# Mutating a nanobody against GrlR

The target is GrlR, a type III secretion system negative regulator from an unclassified Bosea.

Target sequence: MSVQAGTYRASFMTPLGAGTGVIVIQEGKARGGDSAMMYVGTYEEDDSSISAILTVTRHSNTPGIQSVFGVDNITAQFRGQVNGSLIELRGSSPQAPGIEMRATLTRLAD

Starting nanobody, numbered sequentially along the chain: QVQLQESGGGLVQPGGSLRLSCAASGTIIKYSFMGWYRQAPGKERELVASIEFDGFTNYAESVEGRFTISRDNVKNTLYLQMNSLKPEDTAMYYCRDIWTDSWGQGTQVTVSS

Predicted starting complex, target first:
């Protein structure tokens, strides 16, 4: 099952914390953000598998908001599966070694 | 170590209702991403409903409007209220902590006249 283009709710968690954001996925490109961070990257799919590379950079100094990777301005790699209405992902970053992120994307709109 | 124990399954007539419960330990469901999945014989396991740490819910189209996921954060228990049950809802129902990828053993729901 291939991933549908659209606007997704992103939910993510590491041992350092959890957060949510919005990400638009279309034609191998991903763009999104939350109250503090911007996400820019690409993805590839193969059957029900998906892989992605995102850069995550701070766009605002929102009080009390810390990166769930513990470091700003990172590159993160994600792998996962499309499972019905959810895309389930695991992510890591060389800038935050030893920290694994669990993330899910839920399609909200076209 | 996360442990999930489902209960509340059984035999019910079409149009009936059941409430499934999932008692959790080793995780705090208020701060987790929890879901109910089901597997009918000969079919793949599918997501039925999920609830995120911030209360955002998601439902499979086949159950939307009929099923309600909820939680009791004091009892650390996840629920699935299933109304207007149909024979196609017959399946083994599983509780899952999505963040830890932990599964319960399942509880059988059978909808038959």
């Amino acid at each position: 099952m291939s991933v549908q283009a659209g606007t997704y709710r992103a939910s993510f968690m590491t041992p350092l914390g959890a957060g949510t954001g919005v990400i638009v996925i279309q034609e191998g490109k991903a763009r999104g953000g939350d109250s503090a961070m911007m996400y820019v990257g690409t993805y590839e799919e193969d059957d029900s598998s998906i892989s992605a590379i995102l850069t995550v950079t701070r766009h605002s100094n929102t009080p009390g908001i810390q990166s769930v990777f513990g470091v700003d301005n990172i590159t993160a790699q994600f792998r996962g599966q499309v499972n019905g209405s959810l895309i389930e992902l695991r992510g890591s970053s060389p800038q935050a070694p030893g920290i694994e992120m669990r993330a899910t994307l839920t399609r909200l709109a076209d | 170590q996360v442990q999930l124990q489902e209960s509340g399954g059984g035999l019910v007539q079409p149009g009936g209702s059941l409430r499934l419960s999932c008692a959790a330990s080793g995780t705090i469901i208020k701060y987790s991403f929890m879901g109910w999945y089901r597997q009918a014989p000969g079919k793949e396991r599918e997501l039925v409903a999920s609830i995120e740490f911030d209360g955002f819910t998601n439902y499979a189209e086949s159950v939307e409007g009929r099923f309600t996921i909820s939680r009791d954060n004091v009892k650390n228990t996840l629920y699935l209220q299933m109304n207007s049950l149909k024979p196609e809802d017959t399946a083994m129902y599983y509780c899952r902590d999505i963040w830890t990828d932990s599964w319960g053993q399942g509880t059988q729901v059978t909808v038959s006249s």

All structures and binding outcomes here are computed predictions, not measurements.

## E52D

Q: What happens when the binder's Glu52, in CDR2, becomes aspartate?

A: The design is predicted to bind far more tightly and becomes the running best. Asp52 keeps the salt bridge to target Arg9 and the hydrogen bond to target Ser11, and now also packs against Arg9. Binder Asn58 gains contact with target Thr106. The shorter acid may let the surfaces sit closer.

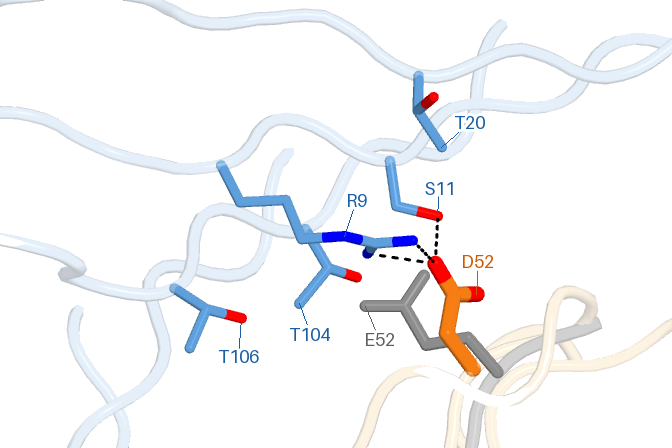
E52D near target Arg9 and Ser11, with the old side chain gray, the new one orange and target residues blue. Only one of the repeated predictions is pictured each time, with dashes for its possible hydrogen bonds; the text goes by what most predictions agree on, which may be fewer bonds.

## N58L

Q: With Asp52 carried forward, how does leucine fare at CDR2 position 58?

A: Predicted binding is about the same, so Asn58 stays. Both side chains rest against target Thr106, suggesting that this contact does not need a polar group.

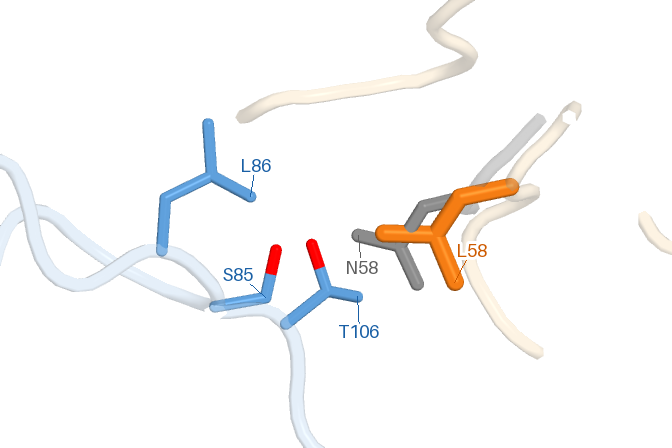
N58L beside target Ser85, Leu86 and Thr106.

## W99I

Q: What if isoleucine replaces Trp99 in the binder's CDR3?

A: The design underperforms the running best in silico. Tryptophan covers target Ser11, Phe12, Met13, Arg102 and Ala103. Isoleucine keeps the backbone hydrogen bond to Arg102 but packs only against Met13 and Arg102. Binder Phe33 picks up some of the vacated surface, apparently without making up for the broad ring.

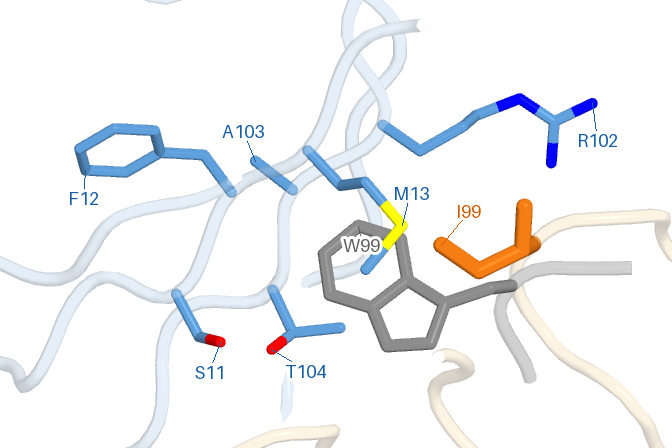
W99I with target Phe12, Met13 and Arg102.

## D52N

Q: How does the binder respond when Asp52 becomes asparagine?

A: It is far less likely to bind, by the model. No reliable pose emerges, so the new contacts are unknown. Asparagine is similar in size but neutral, which suggests that the charge pairing with target Arg9 matters.

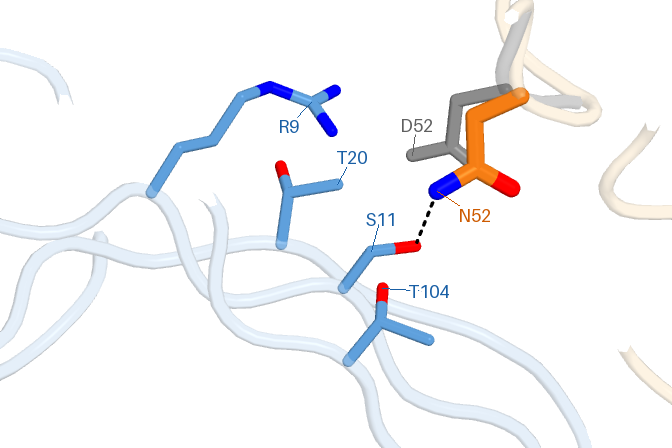
D52N near target Arg9 and Ser11.

## D52Y

Q: What does tyrosine do in place of the binder's Asp52?

A: This design is predicted to bind far worse, and the model cannot place it with confidence. A bulky, neutral ring cannot form aspartate's salt bridge to target Arg9 and may also crowd the site.

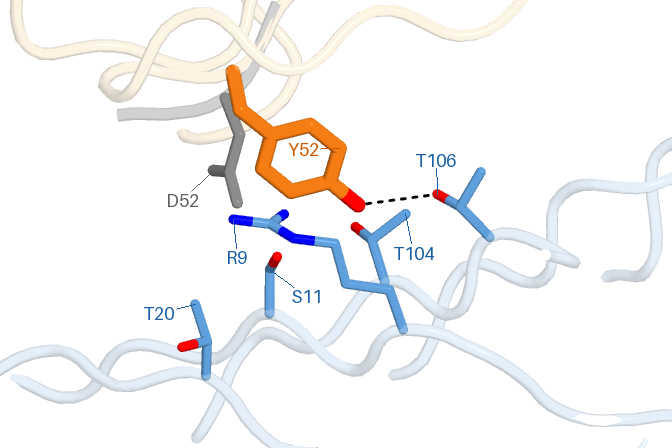
D52Y with target Arg9, Ser11 and Thr20.

## F33L

Q: What follows from changing the binder's Phe33, in CDR1, to leucine?

A: Binding is predicted to be weaker. Phenylalanine lies against target Thr104, whereas leucine only grazes Thr104 and Ser11. Binder Asp52 also loses its packing against target Arg9. Leucine probably fills this space less well.

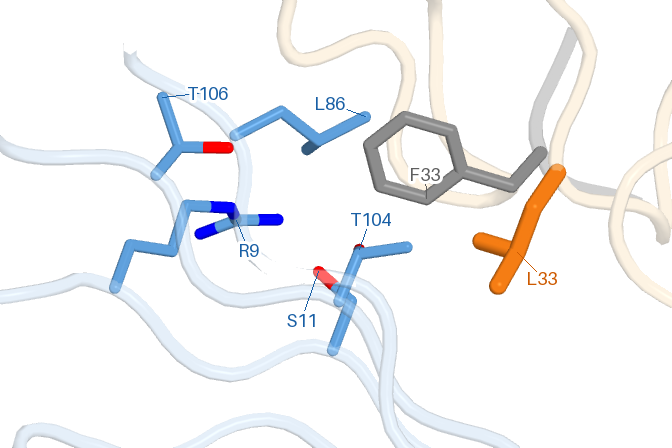
F33L beside target Ser11 and Thr104.

## F33W

Q: How does tryptophan compare with the binder's Phe33?

A: It underperforms by a wide margin in silico. The ring trades target Thr104 for Ser11, Phe12, Met13, Arg102 and Ala103, with a hydrogen bond to Ser11. Binder Trp99 already uses that patch and loses its Ser11 contact, so the two tryptophans may compete for room.

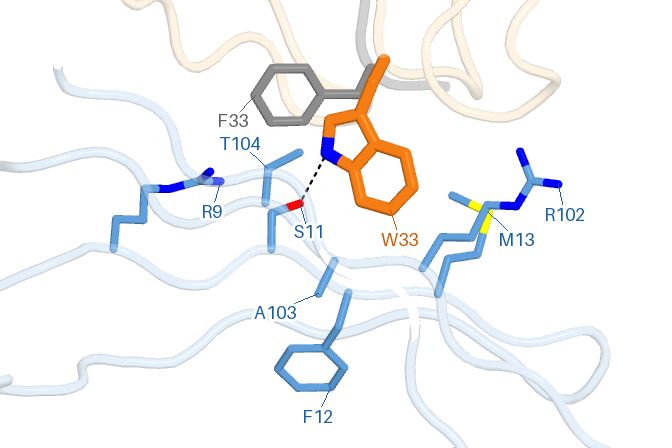
F33W among target Ser11, Phe12, Met13 and Arg102.

## F33D

Q: What if the binder's Phe33 becomes aspartate?

A: The design is predicted to bind worse. Asp33 replaces ring packing with hydrogen bonds to target Ser11 and Thr104, while binder Asp52 loses its own bond to Ser11. The new bonds may not repay the cost of drawing a charge out of water.

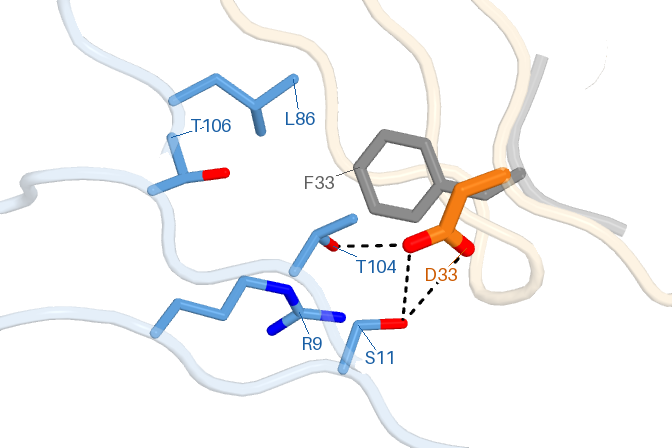
F33D near target Ser11 and Thr104.

## I98L

Q: What comes of swapping Ile98, in the binder's CDR3, for its isomer leucine?

A: The model rates the design less likely to bind. Both residues pack against target Glu88, and Leu98 adds a backbone hydrogen bond to target Arg102. However, binder Asp52 and Trp99 lose packing against target Arg9 and Ser11, respectively. These mixed changes do not clearly explain the result.

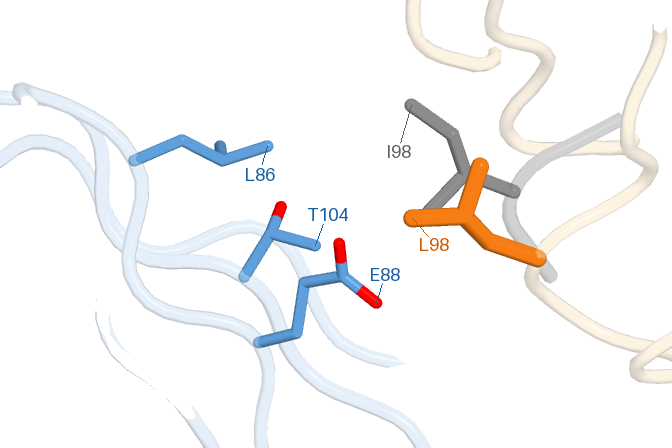
I98L with target Leu86, Glu88 and Thr104.

## I98K

Q: How does lysine fare in place of the binder's Ile98?

A: The design is predicted to bind far more weakly. Lysine turns the packing against target Glu88 into a salt bridge, but the nanobody shifts, and its Trp99 stops packing against target Ser11 and Arg102. That disturbance seems to outweigh the new charge pair.

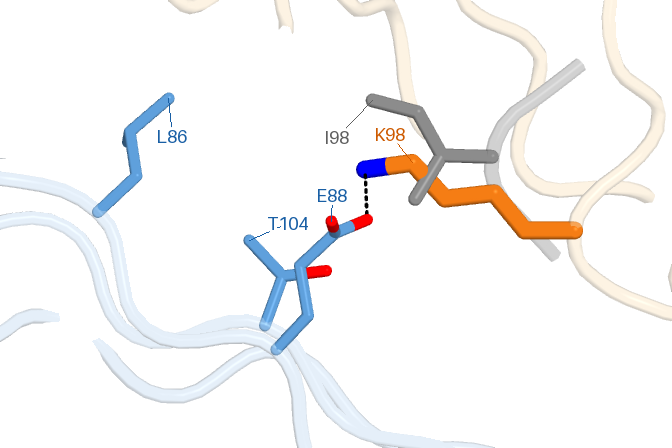
I98K beside target Leu86 and Glu88.

## T100R

Q: What happens when Thr100, in the binder's CDR3, becomes arginine?

A: The design outperforms the running best in silico and takes its place. Threonine only brushes target Arg102, and arginine makes similarly faint contact with Met13 and Arg102. The contacts do not explain the gain.

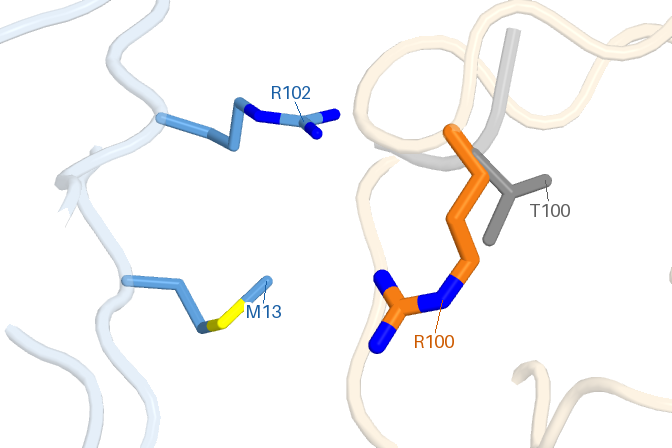
T100R near target Met13 and Arg102.

## I98V

Q: With Asp52 and Arg100 carried forward, what does valine do at binder position 98?

A: Predicted binding is essentially unchanged, and Ile98 stays. Valine still meets target Glu88, and binder Phe33 gains contact with target Leu86. Unlike leucine and lysine, valine shares isoleucine's branch next to the backbone, which may be why it is tolerated.

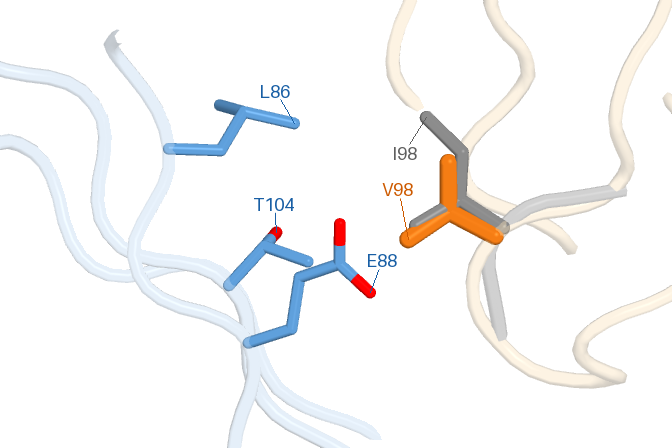
I98V with target Leu86 and Glu88.

## W99F

Q: What if phenylalanine replaces the binder's Trp99?

A: The design performs on a par with the running best in silico, so Trp99 remains. Phenylalanine loses the hydrogen bond to target Thr104 but covers the same patch, adding packing against Ala103 and Thr104. Read alongside W99I, this suggests that an aromatic face is what counts.

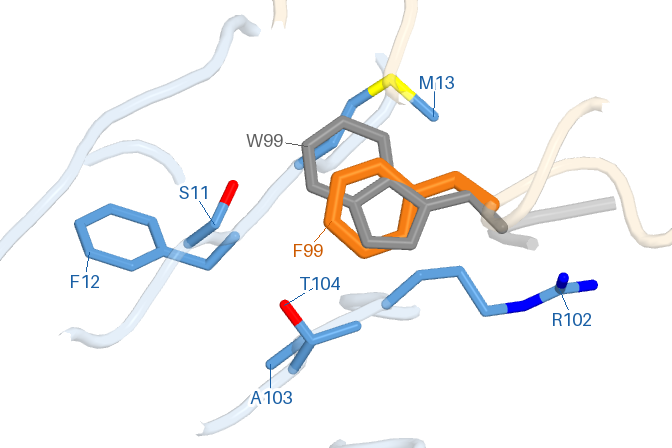
W99F among target Phe12, Met13, Arg102 and Thr104.

## F33V

Q: How does valine compare with the binder's Phe33?

A: The design is predicted to bind worse. In the running best, Phe33 sits against target Ser11 and Thr104, while valine scarcely reaches Thr104. Binder Trp99 also loses its hydrogen bond to that threonine. Valine is probably too short.

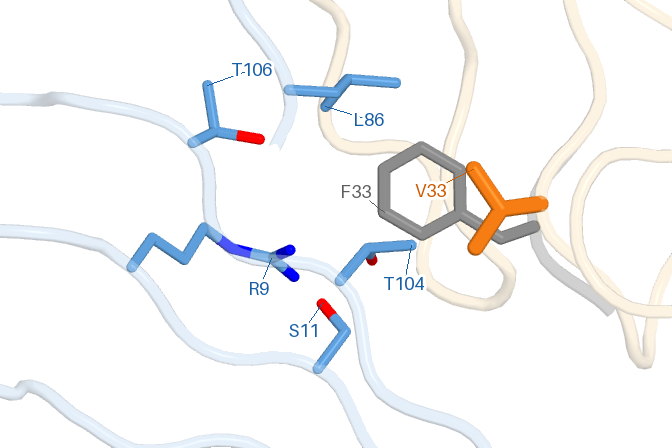
F33V beside target Ser11 and Thr104.

## F33L with Arg100 present

Q: What does the F33L mutation do now that the binder carries Arg100?

A: The design is far less likely to bind, by the model. Leucine keeps the packing against target Thr104 but not Ser11. Binder Asp52 loses its packing against target Arg9, and binder Trp99 its hydrogen bond to Thr104. The flat ring may help seat these other residues.

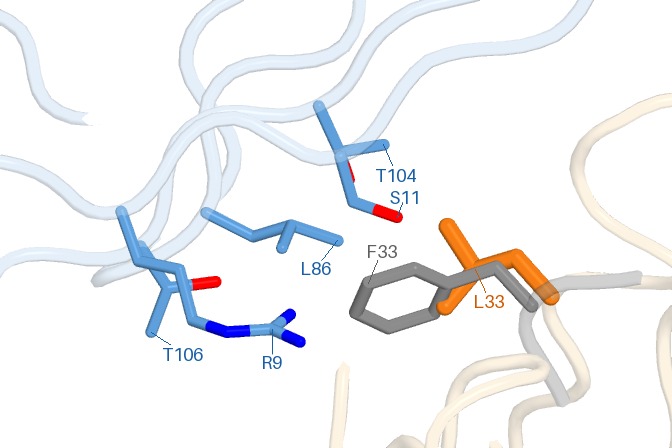
F33L with target Arg9, Ser11 and Thr104.

## D52L

Q: What happens when leucine replaces the binder's Asp52?

A: Much weaker binding is predicted. Leucine touches target Arg9 and Ser11 but offers neither the salt bridge nor the hydrogen bond, and binder Asp54 loses its bridge to Arg9 too. Filling the space is apparently not enough.

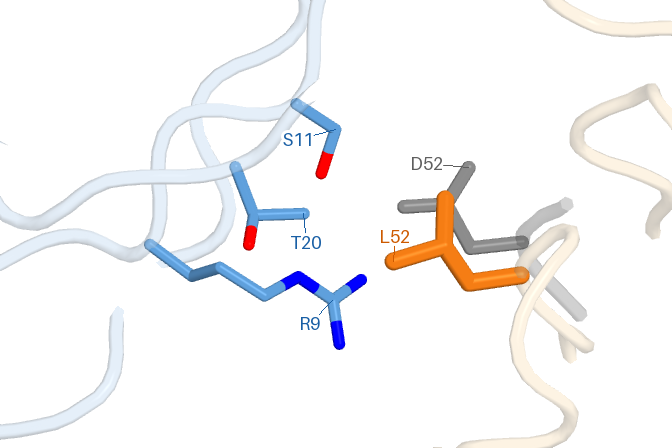
D52L near target Arg9, Ser11 and Thr20.

## D52W

Q: How does tryptophan fare at binder position 52?

A: It greatly underperforms in silico, leaving no trustworthy pose to inspect. As with the other neutral residues here, losing the charge that pairs with target Arg9 is a likely cause, perhaps compounded by bulk.

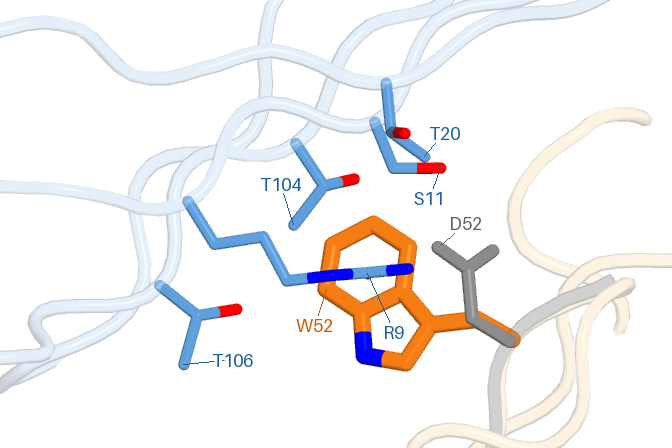
D52W beside target Arg9 and Ser11.

## F33Q

Q: What if the binder's Phe33 becomes glutamine?

A: The design is predicted to bind more weakly. Glutamine packs against target Thr104 and hydrogen-bonds to it, but gives up the Ser11 contact, while binder Trp99 loses its own bond to Thr104. A flexible amide seems a poor substitute for the ring.

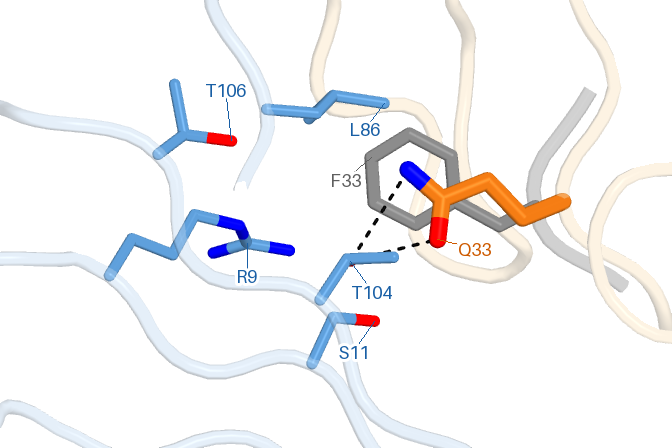
F33Q with target Ser11 and Thr104.

## E52D+T100R

The best design overall is E52D+T100R. It is predicted to bind far better than the starting nanobody, with moderate confidence in the modelled interface.

Final sequence: QVQLQESGGGLVQPGGSLRLSCAASGTIIKYSFMGWYRQAPGKERELVASIDFDGFTNYAESVEGRFTISRDNVKNTLYLQMNSLKPEDTAMYYCRDIWRDSWGQGTQVTVSS

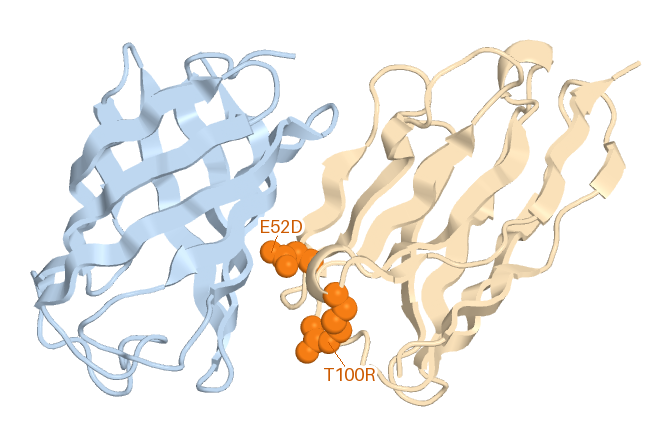
The whole final complex, with the target pale blue, the binder pale orange and the E52D+T100R side chains as orange spheres.

## What GrlR wants from a binder

The predictions favor a short acid at binder position 52, facing target Arg9 and Ser11. Binder Asp54 and Phe56 also engage Arg9, and binder Arg96 pairs with target Glu88, though no mutation tests these.

Across the target's strands, the model favors phenylalanine at binder position 33, tryptophan or phenylalanine at 99, and isoleucine or valine at 98. Position 58 accepts asparagine or leucine, and arginine is preferred to threonine at 100 for reasons that remain unclear.

The predictions argue against neutral residues at 52, against smaller, larger or polar replacements at 33, against isoleucine at 99, and against leucine or lysine at 98. They also counsel caution over any new hydrogen bond or salt bridge that comes at the expense of existing packing.